The target was the archaeal large ribosomal subunit protein eL31.

Target sequence: MAEVVDERVYTVPLRDAKKAPLKKRAPRAVKALRQFIERHMKAEEVRIGNDVNEKIWERGIKKPPSKIRVRAVKYADGTVEVRLAE

Starting minibinder sequence: GDDEDDRRNHRAMRGFIRLHRRIDRRLARLRAAASGGASQRLAEAITDSVYRILDRIYTAMIDAMDDSPD

A model of the two together, with the target as the first chain:
Amino acid sequence: MAEVVDERVYTVPLRDAKKAPLKKRAPRAVKALRQFIERHMKAEEVRIGNDVNEKIWERGIKKPPSKIRVRAVKYADGTVEVRLAE
Amino acid sequence: GDDEDDRRNHRAMRGFIRLHRRIDRRLARLRAAASGGASQRLAEAITDSVYRILDRIYTAMIDAMDDSPD
Repeated sequence: MAEVVDERVYTVPLRDAKKAPLKKRAPRAVKALRQFIERHMKAEEVRIGNDVNEKIWERGIKKPPSKIRVRAVKYADGTVEVRLAE
Repeated sequence: GDDEDDRRNHRAMRGFIRLHRRIDRRLARLRAAASGGASQRLAEAITDSVYRILDRIYTAMIDAMDDSPD
């Protein structure tokens, strides 16, 4: 694994996913999270941790959280790993 | 119907999450068994490769759900 070059904590807004059709809301929340991390950390690749996946999906496909607090660690190769912060 | 498709997609994602947990445990045991040097580097490389594959599978599942017609 490459060297850690940045580490940030974000509260990522996911409420725009609630504008999608009900059966696409959790998928859209995941895409919103990826896009947020790509934009804010200039990630070449985003790797979403299973704890984050569990949180987004815990209430089903129709009820993702409206926001999620994550710790994002960027490596020298441009990969950003995303885990729950709290 | 649409409700049945939603339940199927939710079950598939729960299944993926449970599989990921099992893989997490096995990779943790692999790294714990490594004794430094070459064996530690190999355990770390395997771990990284497996997590990249898992993320590609997850992304494909997400894309399939988002791309499906209503």

Every structure and binding effect described here was computed, and none was measured.

The first round made the mutation D63E in the starting binder, which served as the template until a variant outperformed it. D63, on the binder's second helix, formed a salt bridge with target K31. The variant was predicted to be neither a stronger nor a weaker binder. E63 kept the bridge, suggesting that the flexible lysine could accommodate an acid longer by one methylene.

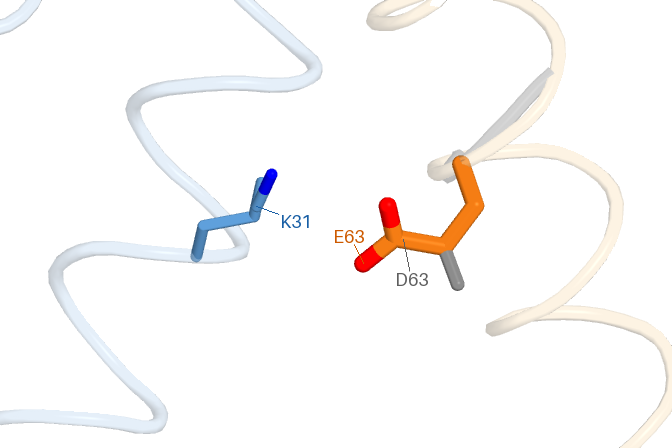
D63E beside target K31, with the old side chain in gray, the new one in orange and the target's residues in blue. Only one of the repeated predictions is pictured each time, with dashes for its possible hydrogen bonds; a bond that most other predictions lack is treated as absent in the text.

Round two tested D2N at the start of the first helix, where D2 paired with target K23. This form was expected to grip the target about as tightly as the template. N2 found no steady partner, while binder P69 gained a backbone hydrogen bond to K23. The salt bridge seemed dispensable.

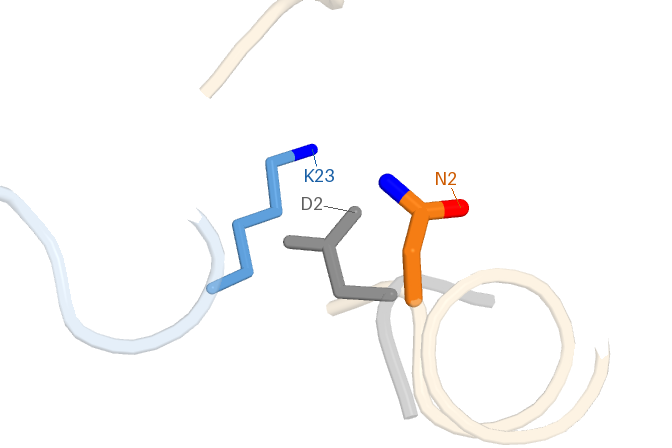
D2N beside target K23.

In round three, I62G altered a second-helix residue that nestled among target P27, V30, K31 and W57. With glycine in place, predicted binding was far worse, and no reliable bound arrangement emerged. Removing the side chain probably emptied a hydrophobic contact, and glycine may also have loosened the helix.

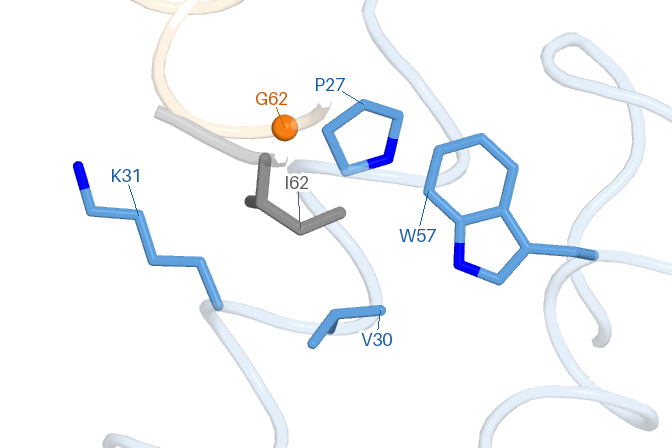
I62G with target P27, V30, K31 and W57.

Round four introduced I17Y+R21K on the first helix. I17 lay against target N53 and E54 and made a backbone hydrogen bond to N50, while R21 formed a salt bridge with E54. The change was computed to hurt binding. Y17 retained the N50 and E54 contacts, but K21 only grazed N50, and binder Y58 lost its hydrogen bond to target W57. Either the bulkier ring or the missing bridge could have been responsible.

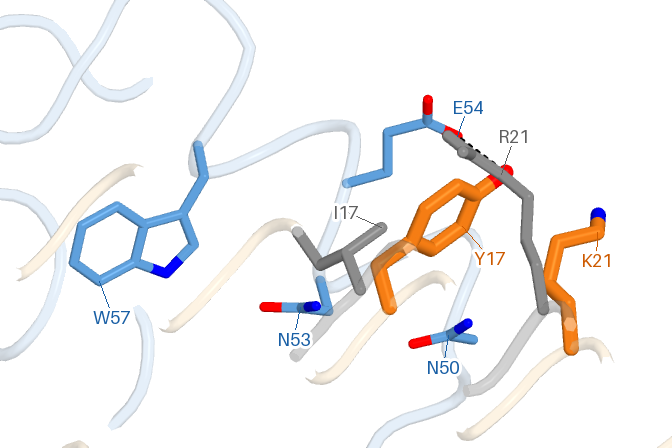
I17Y+R21K with target N50, N53, E54 and W57.

Round five made M65K near the end of the second helix, where methionine rested on target P27 and W57. The variant was modelled as a weaker binder than the template. K65 touched only P27, although binder D5 gained a salt bridge to target K23 and binder D6 settled against target K62. A charged amine was probably a poor substitute for methionine beside the tryptophan ring.

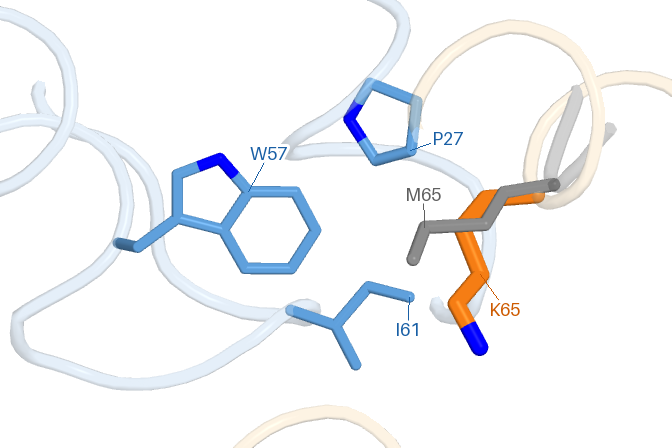
M65K with target P27, W57 and I61.

Round six examined D48T, which replaced a second-helix acid paired with target R47. The threonine form was predicted to hold the target about as tightly. T48 merely brushed the arginine, so this ion pair apparently contributed little, as is common when water competes for both charges.

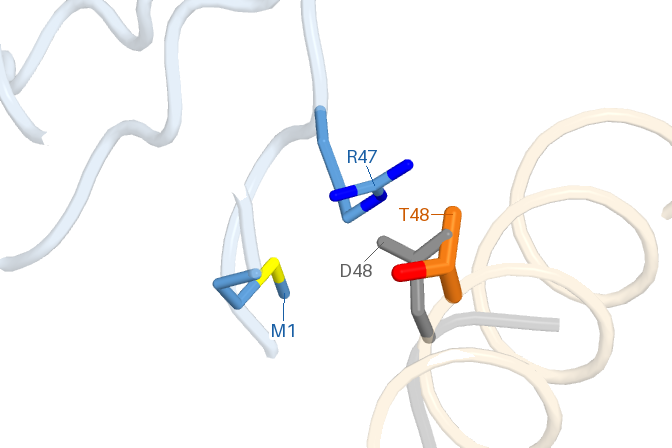
D48T with target M1 and R47.

Round seven placed I17L at the first-helix position facing target N50, N53 and E54. With leucine there, computed binding stayed about the same. L17 preserved those contacts and also reached target W57, and binder P69 gained a backbone hydrogen bond to target K23. The site appeared to accept either branching pattern in an aliphatic side chain of this size.

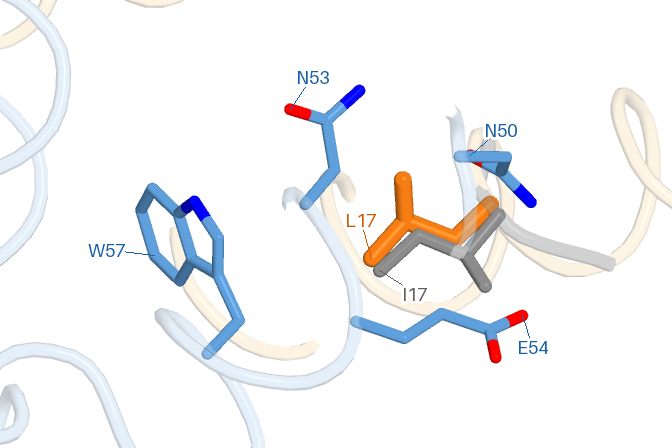
I17L with target N50, N53, E54 and W57.

Round eight tested I17Y alone, again replacing the isoleucine beside target N50, N53 and E54. The mutation was predicted to impair binding. Y17 contacted N53, E54 and W57 and hydrogen-bonded to the N53 backbone, but the bond to N50 was gone. The ring probably fitted less comfortably than an aliphatic chain, and it could have accounted for the loss in round four without help from R21K.

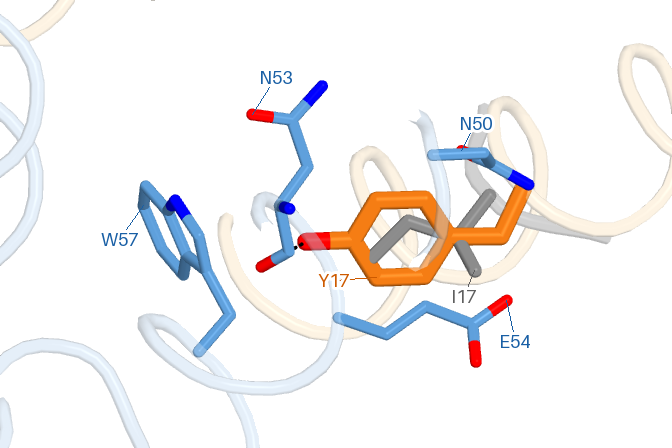
I17Y with target N50, N53, E54 and W57.

Round nine combined R21Y+D24N on the first helix, where R21 bridged to target E54 and D24 lightly touched target N50. The variant was a far weaker binder in the prediction and could not be placed on the target with confidence. Loss of the E54 pairing was a plausible cause, but the two mutations were not separated.

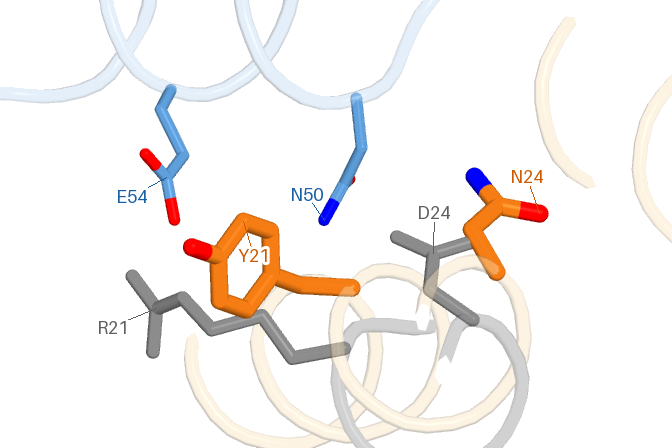
R21Y+D24N laid onto the template's pose, with target N50 and E54.

In round ten, R52Q replaced a second-helix arginine that paired with target E45. This form was expected to bind about as firmly as the template. Q52 made only glancing contact with target R47, and the backbone bond from binder P69 to target K23 appeared again. The E45 bridge seemed to be another optional one.

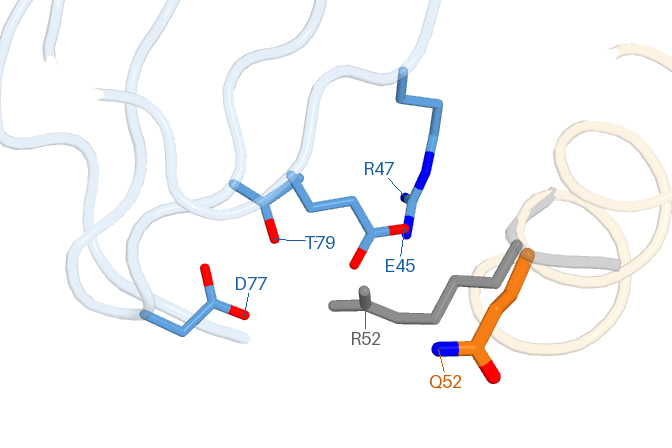
R52Q with target E45, R47, D77 and T79.

Round eleven brought Y58W+S68Q. On the second helix, Y58 leaned on target V30 and N53 and hydrogen-bonded to N53 and W57, while S68, in the tail, made a backbone hydrogen bond to target K24. With both mutations in place, modelled binding was worse. W58 bonded to N53 and lay against N53 and W57 but left V30, and Q68 kept the K24 bond. Binder D48 lost its bridge to target R47, while P69 gained its bond to target K23. The larger ring may have crowded the site, though its effect was not isolated.

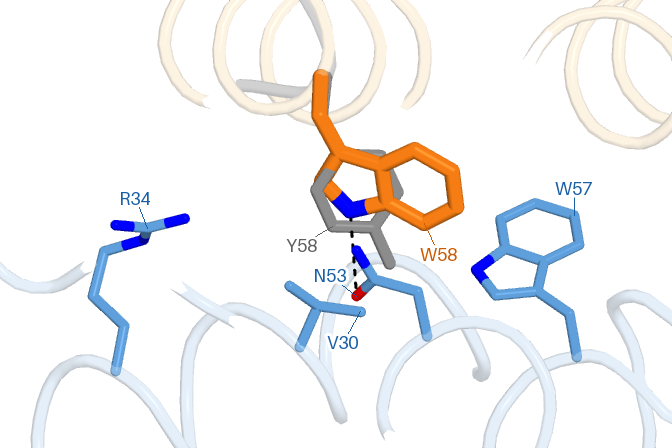
Y58W with target V30, R34, N53 and W57.

Round twelve tried Y58M, replacing the same tyrosine that engaged target V30, N53 and W57. The change was predicted to help binding, and the variant became the template. M58 made neither hydrogen bond and instead fitted against target I48 and N53. A slender, flexible, nonpolar chain probably followed this surface better than a rigid ring did.

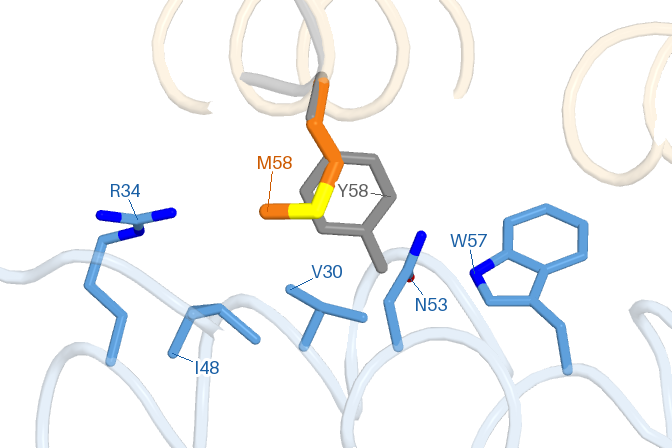
Y58M with target V30, R34, I48, N53 and W57.

Round thirteen added M13W to the Y58M template, at a first-helix residue that lay against target W57. The variant was computed to be a far weaker binder, with no dependable placement on the target. The likeliest explanation was that a bulky indole could not fit the space methionine had occupied beside W57.

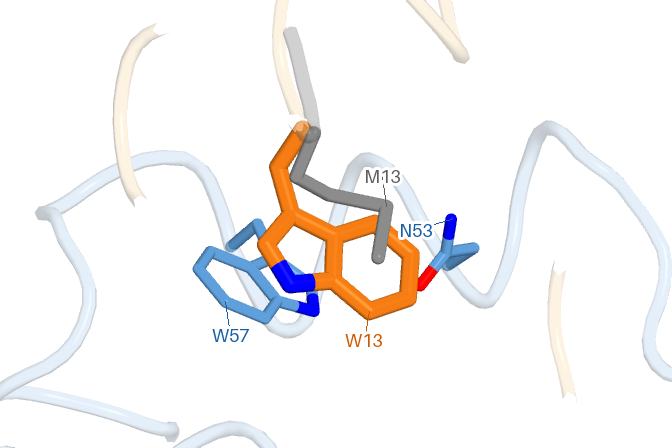
M13W laid onto the template's pose, with target N53 and W57.

Round fourteen made H20L on the first helix, where histidine rested against target N50. The leucine form was predicted to grip far less tightly. L20 still touched N50, but binder I17 lost its backbone bond to that residue, binder I62 parted from target W57, and binder D55 came close to the like-charged target E45. These scattered changes suggested that the flat, polar histidine had helped to seat the whole binder.

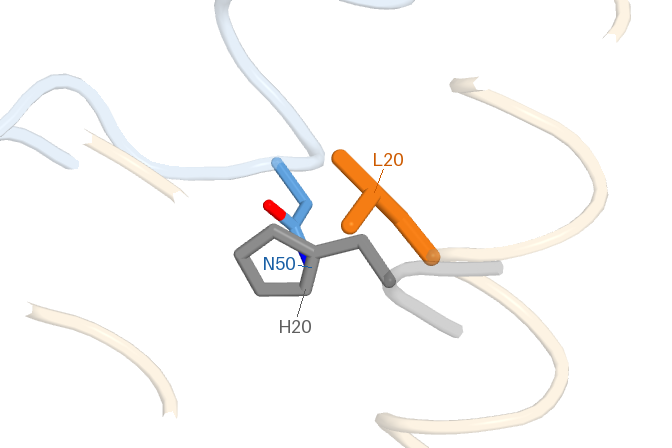
H20L beside target N50.

In round fifteen, H10Q changed a first-helix histidine that touched target W57 and G60. With glutamine in place, predicted binding was better, and the mutation joined Y58M in the template. Q10 stayed against G60 and added a hydrogen bond to the backbone of target I61. Its flexible amide probably suited the exposed main chain of this target loop.

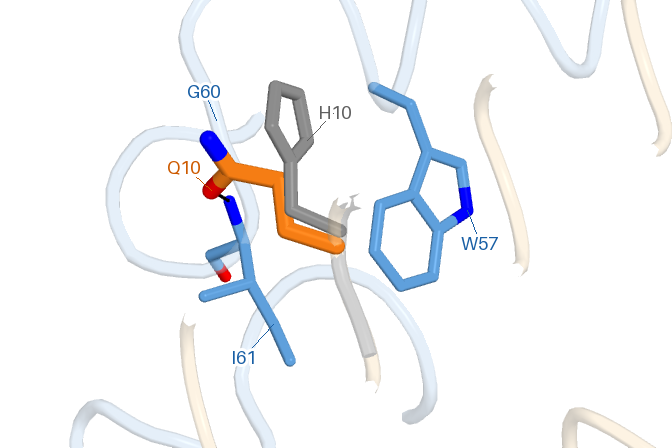
H10Q with target W57, G60 and I61.

Round sixteen tested D3E near the start of the first helix, where D3 had no lasting contact with the target. The change was computed to be neutral for binding and was not kept. E3 likewise found no steady partner, consistent with an exposed acid retaining its charge.

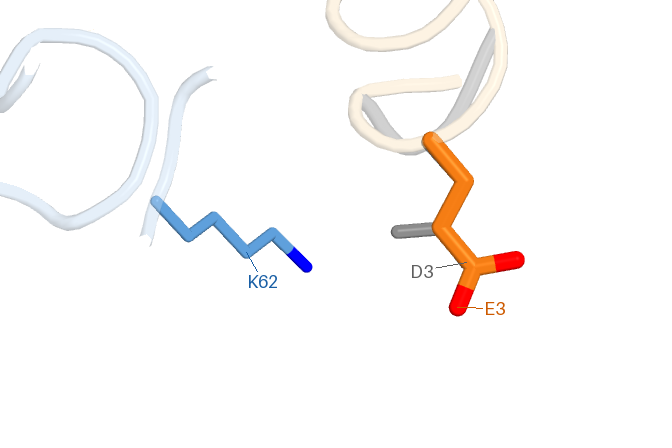
D3E beside target K62.

Round seventeen introduced D6A+D66L. On the first helix, D6 touched target K23 and paired with K62. On the second, D66 formed salt bridges with target R28 and K31 and a backbone hydrogen bond to K24. The variant was predicted to be the stronger binder and became the template. A6 still touched K23, while L66 kept the backbone bond and lay among K24, P27, R28 and K31. Binder D3 took over the K62 bridge, D5 paired with K23 and D2 settled against it, although binder I62 lost contact with target K31 and W57. Leucine may have exploited the proline and the hydrocarbon stems of the basic residues while nearby acids covered for D6, but neither mutation could be credited alone.

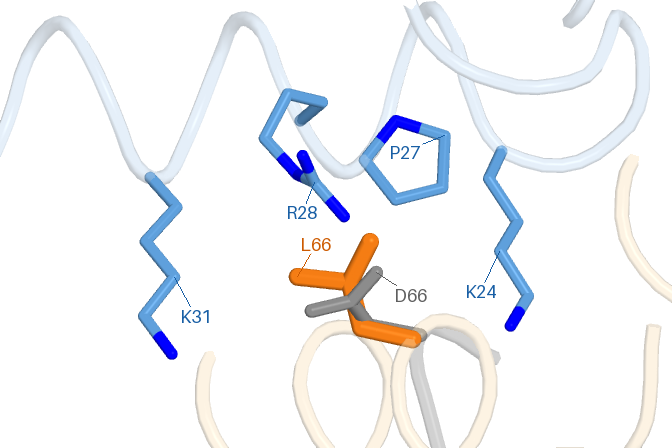
D66L with target K24, P27, R28 and K31.

The best design overall carried D6A+H10Q+Y58M+D66L and was predicted to bind far better than the starting binder.

Final sequence: GDDEDARRNQRAMRGFIRLHRRIDRRLARLRAAASGGASQRLAEAITDSVYRILDRIMTAMIDAMLDSPD

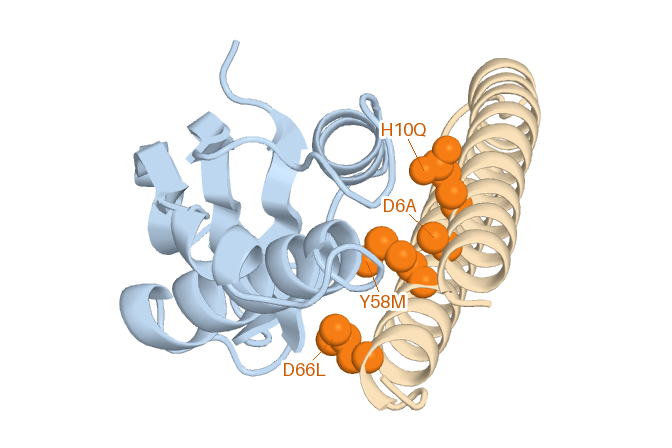
The final complex, with the target in pale blue, the binder in pale orange and the side chains that differ from the start as orange spheres.

Against this target, the predictions favored a nonpolar core of moderately sized side chains: binder M13 and M65 against target W57, I62 against target P27 and V30, M58 against target I48 and N53, and isoleucine or leucine at position 17. Around that core, they favored glutamine at 10 for the target's loop backbone, histidine at 20 beside target N50, and probably arginine at 21 opposite target E54. Alanine at 6 and leucine at 66 were favored as a pair. The salt bridges from binder positions 2, 48 and 52 could each be given up, and either acid served at 3 and 63.

The predictions weighed against large aromatic rings at binder positions 13 and 17, glycine at 62, lysine at 65 and leucine at 20. Tryptophan at 58 and replacements for R21 were also suspect, although they appeared only in double mutants. On the whole, a close fit in the core mattered more to computed binding than additional ion pairs at the rim.